# Side-chain changes at the interface of a nanobody and a Rieske domain-containing protein

The target was a Rieske domain-containing protein from Gammaproteobacteria, and the sequence used may represent one domain of it. The binding site was a surface of strands and loops bordered by a short helix, and the binder was a 118-residue nanobody (VHH). All structures and binding outcomes described here were predicted by computer, not measured.

Target sequence: MAFHGLIRLDQLYDGYRGVFRIGREEILLLQQEGRVYLLDNRCPHQGFPLDRGTLRGERLICPRHGFAFHIERGDCFQASSCSLRIWSVAYQGSVIGVEF

Starting nanobody sequence: QVQLQESGGGLVQAGGSLRLSCAASAALSRFPAMGWYRQAPGKERAAAAAANRDGSTFAADSVKGRFTISRDNAKNTVYLQMNSLKPEDTAVYYCAALKVRGLLYFYWGQGTQVTVSS

A model of the two together, with the target as the first chain:
């Protein structure tokens, strides 16, 4: 496993959204109510970028067809066969990242 | 639950200094990082300075060279020495302890007001 740095801790704030590309992965970073979440940025329905979606509570809503995903668990509210990968956050040397 | 108690805030003239303290209810070694965030009027809470468990530190560009963070593990206390203060440093300063367990989140103190007059 290797550490992939995304952003420095001092660059984050509540309401932050950032999209990061690491290899073939496109990862959405959200900060909400002092918590940092890492999710796939591609809606599994048609691949629409979720960083353009609406965040209502713990639901990220894809603007294309209204599919909603839980930002902590990744499960889709409309269909059990559709989900987002949720990435575990890693922290190293003041940098927030992911390991894979 | 972890409790964080800040002290040392107050009113100071520009160019002056203050030292903030944050006492934690648990050993500092339990947190990958501890530090200070600040929230100025009309702005979002943002990192000012932090110290990692390994002793390395970082600071936001706006405070580099002026703010120094230190830790006293025996007293479970983190300090922020603020020198050469400017009116734009006026904010509520929050002690923060980082937790990483699948998610990244903070334990927060109640905040202490720092006001820098010109």
């Amino acid at each position: 496993m290797a550490f992939h740095g995304l952003i420095r801790l001092d660059q984050l704030y509540d309401g932050y959204r950032g999209v990061f590309r690491i290899g073939r992965e496109e990862i959405l970073l959200l900060q909400q109510e002092g918590r940092v979440y890492l999710l796939d940025n591609r809606c599994p329905h048609q691949g629409f970028p979720l960083d353009r979606g609406t965040l209502r509570g713990e639901r990220l809503i894809c603007p294309r067809h209204g599919f909603a995903f839980h930002i902590e668990r990744g499960d889709c509210f409309q269909a059990s066969s559709c989900s987002l990968r949720i990435w575990s956050v890693a922290y190293q040397g003041s940098v927030i990242g992911v390991e894979f | 639950q972890v409790q964080l108690q800040e002290s040392g805030g107050g009113l100071v003239q520009a160019g002056g200094s203050l030292r903030l303290s944050c006492a934690a209810s648990a050993a500092l070694s339990r947190f990958p990082a501890m530090g200070w965030y600040r929230q100025a009027p009309g702005k979002e809470r943002a990192a000012a300075a932090a110290a990692n468990r390994d002793g390395s530190t970082f600071a936001a560009d706006s405070v580099k060279g002026r703010f120094t963070i230190s830790r006293d593990n025996a007293k479970n206390t983190v300090y922020l020495q603020m020198n050469s203060l400017k009116p734009e440093d006026t904010a509520v300063y929050y002690c923060a302890a980082l937790k990483v367990r699948g998610l990244l989140y903070f334990y927060w103190g109640q905040g202490t007001q720092v006001t820098v007059s010109s």

Residues are numbered sequentially along each chain, not by an antibody scheme. Initially, all three of the nanobody's CDR loops reached target Tyr91. CDR2 also met target Leu9, Asp10 and Ser94, while CDR3 formed backbone hydrogen bonds with target Val36 and Val89. Each design made one change to the running best, which at the outset was the starting nanobody.

## Around target Tyr91

The L98G variant, modelled in complex with the target, was seemingly a far weaker binder. Leu98, in the binder's CDR3, had rested against target Tyr91, and the glycine version could not be placed reliably. Removing the side chain probably gave up nonpolar contact with the ring and may also have loosened the loop.

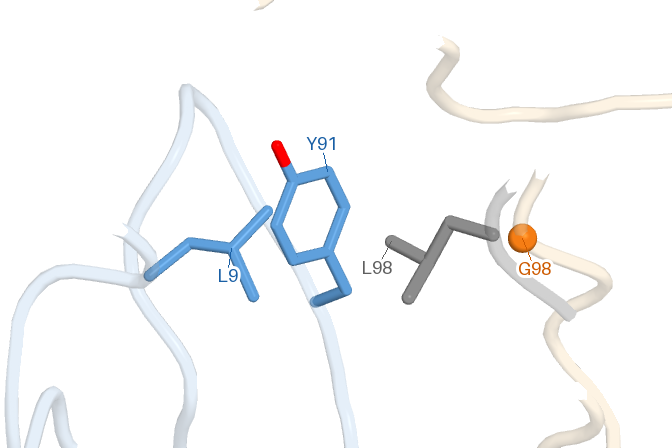
L98G laid onto the earlier design's pose beside target Leu9 and Tyr91, with the old side chain in gray, the new one in orange and target residues in blue. The close-ups each come from a single predicted structure, whose polar contacts are dashed; the text counts only contacts that most of the models share.

Applied to the running best, N52L in CDR2 was predicted to disfavor binding strongly. The binder's Asn52 had formed a hydrogen bond with target Tyr91, whereas the variant had no dependable bound arrangement. Leucine is similar in size but has no polar side-chain atoms, which suggested that filling the space was not enough.

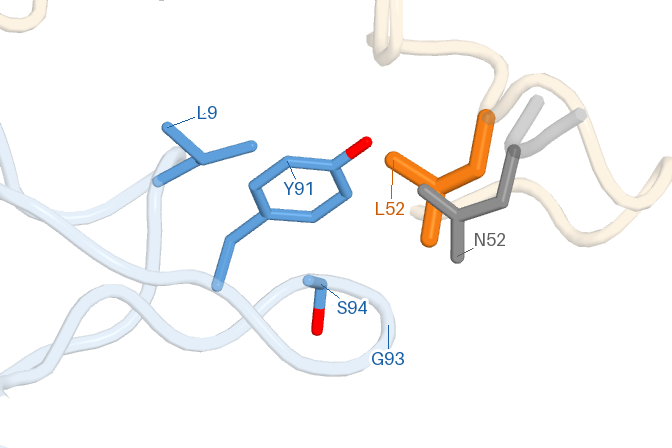
N52L near target Leu9, Tyr91, Gly93 and Ser94.

A33D, in CDR1, seemed to hurt predicted binding badly. The binder's Ala33 had touched target Tyr91, and with aspartate the placement became uncertain. A larger, charged group is costly to bury and may not have suited the space occupied by a methyl.

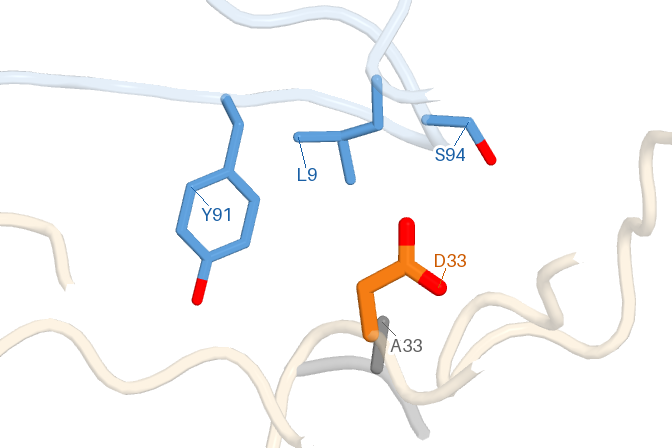
A33D beside target Leu9, Tyr91 and Ser94.

The modelled N52S variant appeared to be a weaker binder, and its position on the target was unresolved. Serine can form hydrogen bonds but is shorter than asparagine, so it may have failed to reproduce the link to target Tyr91.

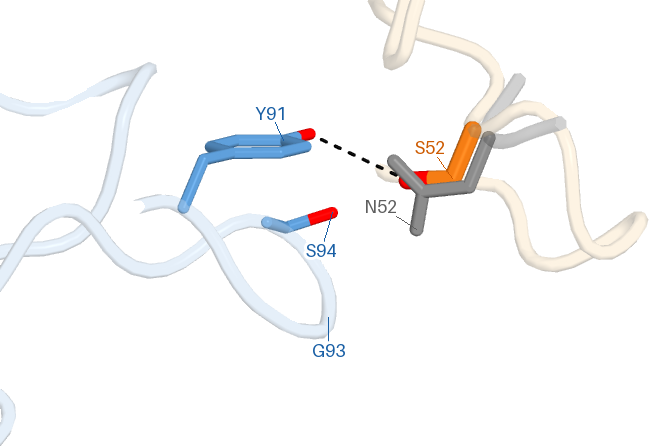
N52S with target Tyr91, Gly93 and Ser94.

On the same background, N52I was also computed to disfavor binding. No reliable complex emerged, and isoleucine's side chain could not have supplied the hydrogen bond to target Tyr91. The contacts did not explain why it fared less badly than leucine.

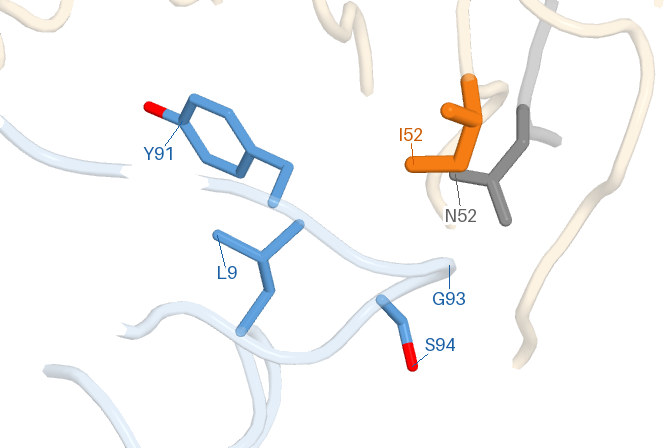
N52I near target Leu9, Tyr91, Gly93 and Ser94.

## CDR3 along the target's strands

Y105D appeared to do substantial harm to predicted binding. The binder's Tyr105 had lain against target Arg35, and the aspartate variant gave no trustworthy pose. Although aspartate could in principle pair with arginine, the broad face of an aromatic ring probably served better here than a short acidic group.

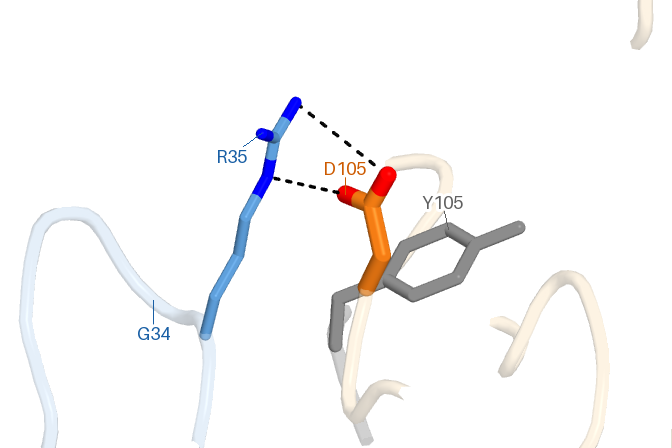
Y105D beside target Gly34 and Arg35.

In the modelled complex, the L104F variant was seemingly a weaker binder. The binder's Leu104 had made a backbone hydrogen bond with target Val36 and nestled among target Val36, Val89 and Ile96. The variant's placement was uncertain, but a larger, rigid ring may have fitted this hydrophobic patch less well.

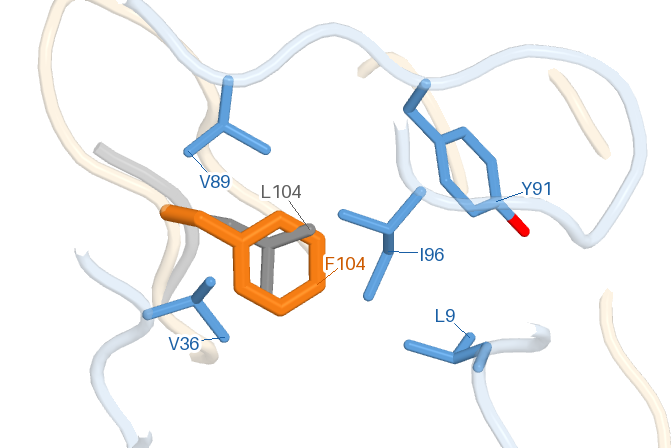
L104F among target Leu9, Val36, Val89, Tyr91 and Ile96.

Introduced into the running best, G102N was expected to disfavor binding. The binder's Gly102 had shared a backbone hydrogen bond with target Val89, and the variant could not be positioned with confidence. Glycine may have allowed a close approach or a loop conformation that asparagine hindered.

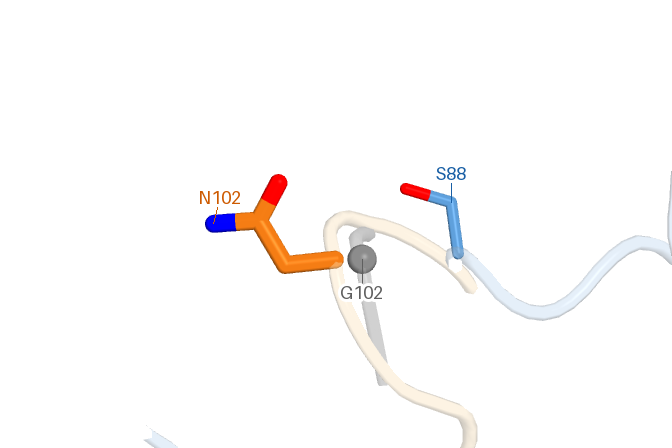
G102N next to target Ser88.

## CDR2 near target Gly93 and Ser94

F58L seemed to help predicted binding greatly, and this design became the running best. The binder's Leu58 touched the same target residues as Phe58 had: Leu9, Asp10 and Ser94. In CDR3, Leu103 gained contact with target Arg35. The unchanged partners at position 58 did not explain so large a gain, although a smaller, more flexible side chain may have let the nanobody seat better.

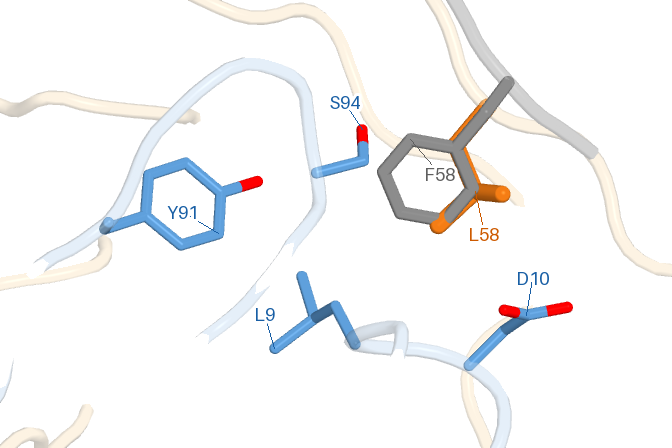
F58L beside target Leu9, Asp10, Tyr91 and Ser94.

The S56R variant of this new running best was modelled as a much weaker binder. The binder's Ser56 had only grazed target Gly93, yet arginine left the complex poorly defined. So slight a contact explained little; the long, charged side chain may have crowded the target loop or disturbed CDR2.

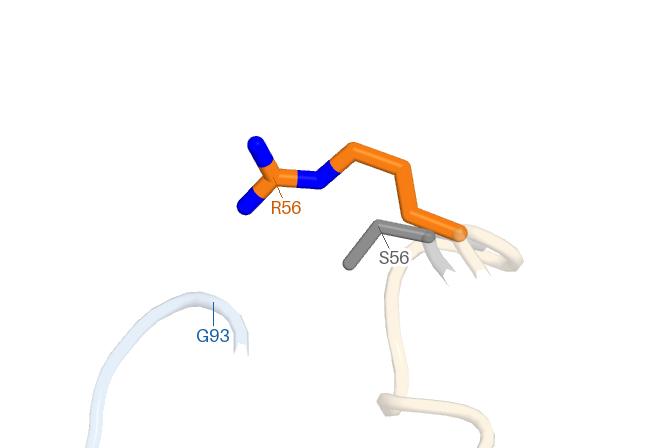
S56R laid onto the earlier design's pose near target Gly93.

Applied to the running best, N52W sharply disfavored predicted binding. In this background, the binder's Asn52 had formed hydrogen bonds with target Tyr91 and Ser94 and also leaned against Tyr91. Tryptophan yielded no dependable placement, and its double ring was probably too bulky for this compact polar arrangement.

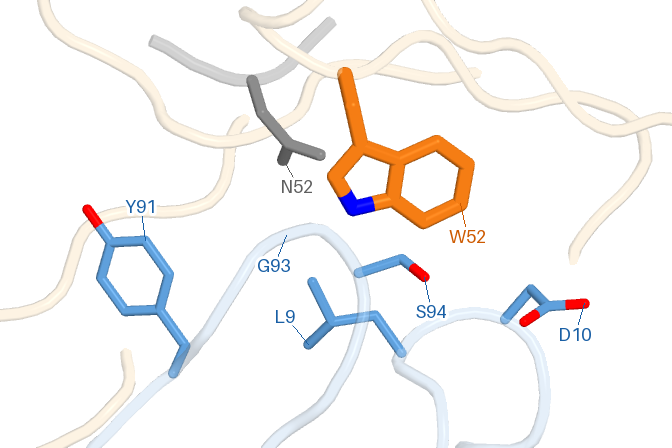
N52W with target Leu9, Asp10, Tyr91, Gly93 and Ser94.

## The central hydrophobic patch and its edges

L104F, now combined with the binder's Leu58, seemed to hurt computed binding severely. Phe104 kept the backbone hydrogen bond to target Val36 and the contacts with target Val36, Val89 and Ile96, but touched target Leu9 in place of Tyr91. The neighboring binder residue, Leu103, lost contact with target Arg35 and Tyr37. Accommodating the ring may therefore have displaced the adjoining part of CDR3.

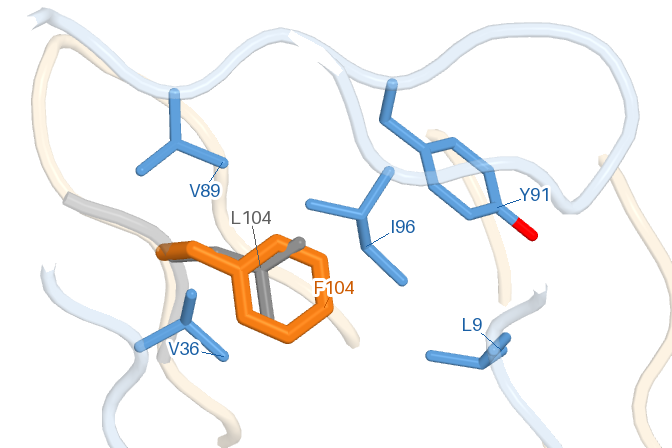
L104F in the Leu58 background, among target Leu9, Val36, Val89, Tyr91 and Ile96.

The D54E variant, altered in CDR2, was predicted to be a far weaker binder. The binder's Asp54 had made only marginal contact with target Gly93, and the variant could not be placed reliably. The contacts did not account for this response to one extra methylene, though aspartate may have helped shape the loop.

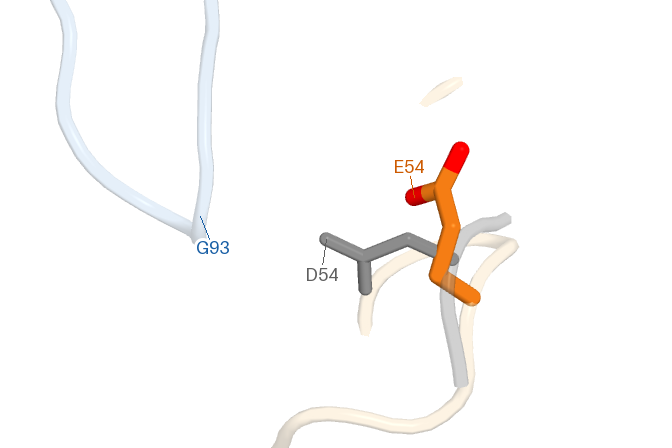
D54E near target Gly93.

Made in the running best, Y105H was computed to disfavor binding. The binder's His105 stayed against target Arg35 and added a hydrogen bond to it, while binder Val100 gained contact with target Tyr91. These additions did not translate into a better design. Together with Y105D, the result suggested that tyrosine's larger ring mattered more than a polar interaction with the arginine.

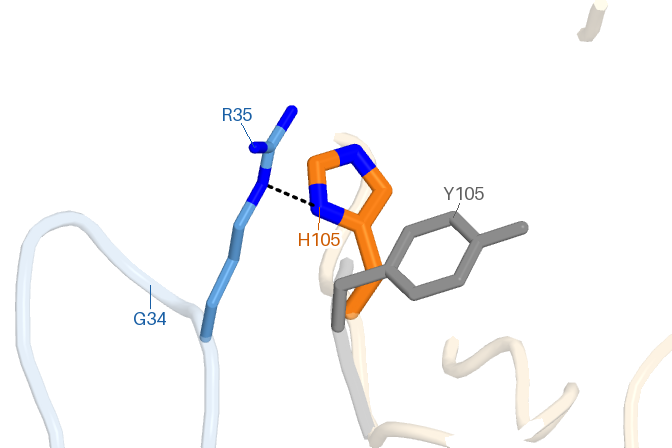
Y105H beside target Gly34 and Arg35.

L98R appeared to cost a great deal of predicted binding. The binder's Leu98 had been in contact with target Tyr91, and arginine left the binding arrangement uncertain. Arginine can interact favorably with aromatic rings, but here it probably brought excess length and charge into mostly nonpolar surroundings. With L98G, this pointed to a preference for a medium-sized hydrophobic residue.

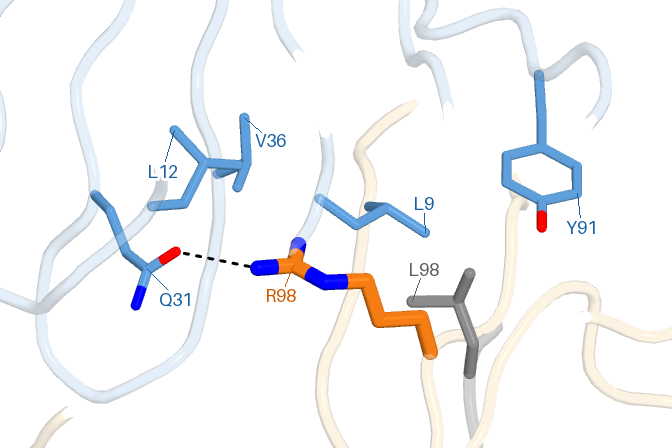
L98R among target Leu9, Leu12, Gln31, Val36 and Tyr91.

## From target Tyr91 to Gly34

The P32V variant, modelled with the target, was seemingly a stronger binder and became the running best. Val32, in the binder's CDR1, touched target Tyr91 as proline had, but the CDR3 contacts shifted. Binder Leu98 exchanged target Tyr91 for Leu9, binder Leu104 lost contact with target Val89, and binder Phe106 gained a backbone hydrogen bond with target Gly34. Valine may have relaxed the backbone constraint of proline while preserving a small nonpolar contact.

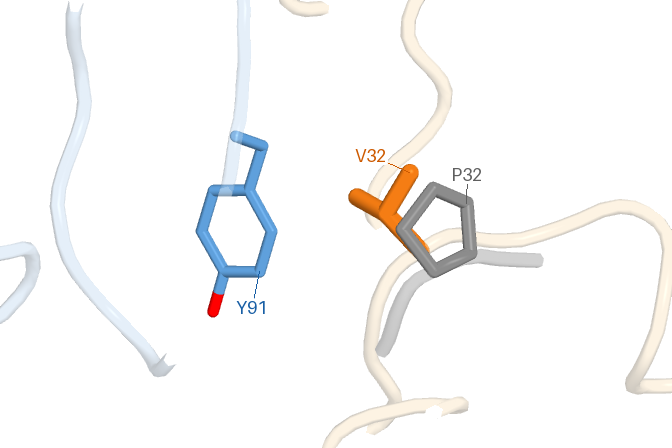
P32V beside target Tyr91.

Applied to this design, N52H was predicted to disfavor binding heavily. The binder's Asn52 had still been hydrogen-bonded to target Tyr91 and Ser94, and the histidine variant had no reliable placement. Histidine can donate and accept hydrogen bonds, so the position apparently required the particular size and geometry of asparagine's amide.

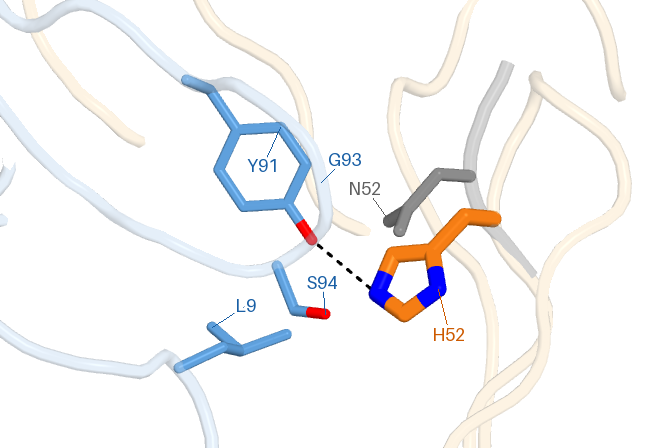
N52H near target Leu9, Tyr91, Gly93 and Ser94.

F106I, in CDR3, seemed to help predicted binding and was carried forward. The binder's Ile106 retained the backbone hydrogen bond and contact with target Gly34, but lacked phenylalanine's contact with target Leu9. In the binder's framework, Ala47 now touched target Leu9 and Glu44 reached target Tyr13, while binder Leu98 regained target Tyr91. Removing the ring may have allowed a closer approach, and isoleucine's β-branching may have suited an extended backbone.

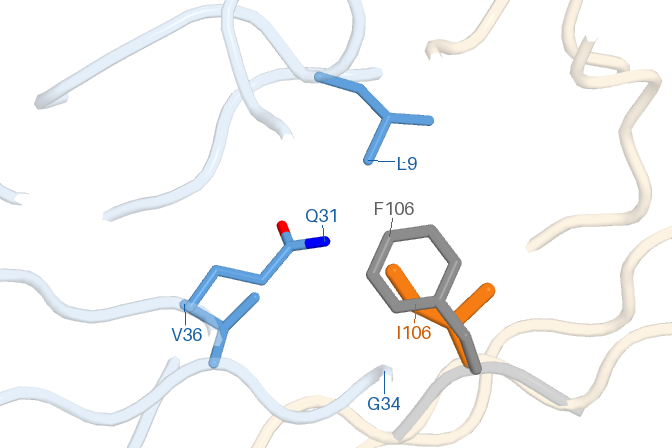
F106I among target Leu9, Gln31, Gly34 and Val36.

The modelled L104H variant appeared to be a far weaker binder. The binder's Leu104 had lain against target Val36 and Ile96 and kept its backbone hydrogen bond to Val36; with histidine, the complex was poorly defined. A polar ring probably matched this nonpolar patch badly, and the phenylalanine designs suggested that ring shape was itself a problem.

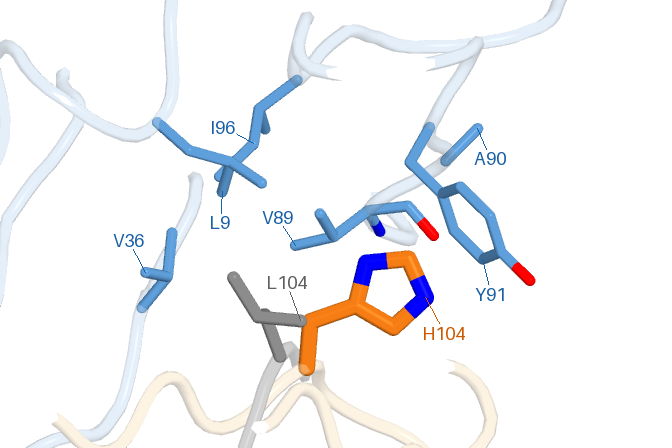
L104H among target Leu9, Val36, Val89, Ala90, Tyr91 and Ile96.

## The interface as a whole

The best design overall combined F58L, P32V and F106I. It was predicted to bind far better than the starting nanobody, and its interface was modelled with confidence.

Final nanobody sequence: QVQLQESGGGLVQAGGSLRLSCAASAALSRFVAMGWYRQAPGKERAAAAAANRDGSTLAADSVKGRFTISRDNAKNTVYLQMNSLKPEDTAVYYCAALKVRGLLYIYWGQGTQVTVSS

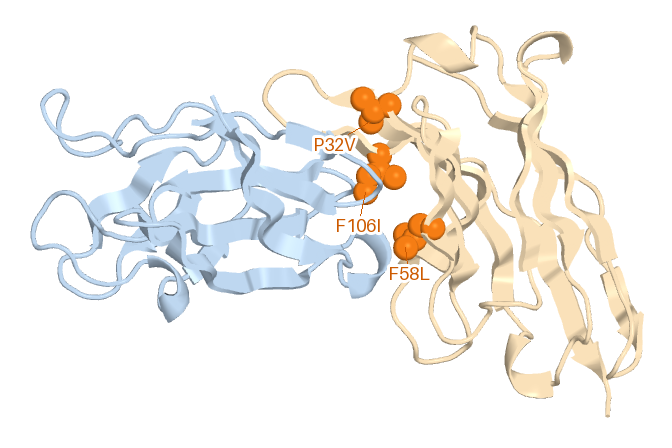
The whole final complex, with the target in pale blue, the binder in pale orange and the side chains that differ from the start as orange spheres.

The predictions favored surrounding target Tyr91 with small or medium nonpolar side chains: valine at binder position 32, alanine at 33 and leucine at 98. Beside them, they favored asparagine at 52, hydrogen-bonded to target Tyr91 and Ser94, over every replacement tried. Leucine was preferred to phenylalanine at binder position 58, against target Leu9, Asp10 and Ser94.

Along CDR3, the favored arrangement had backbone hydrogen bonds from binder Gly102, Leu104 and Ile106 to target Val89, Val36 and Gly34, respectively. Leucine at 104 suited target Val36 and Ile96, tyrosine at 105 suited target Arg35, and isoleucine was preferred to phenylalanine at 106. Binder Leu103, against target Tyr37 and Glu72, was not varied, nor was binder Lys64, which lay near the like charge of target Arg8.

The predictions argued against the charged residues tried at binder positions 33, 98 and 105, against rings at 52 and 104, and against removing the side chain at 98. They also disfavored the larger replacements tried for binder Asp54, Ser56 and Gly102, even though the first two made little contact. Overall, they favored compact aliphatic packing around preserved hydrogen bonds, with a tyrosine kept against target Arg35.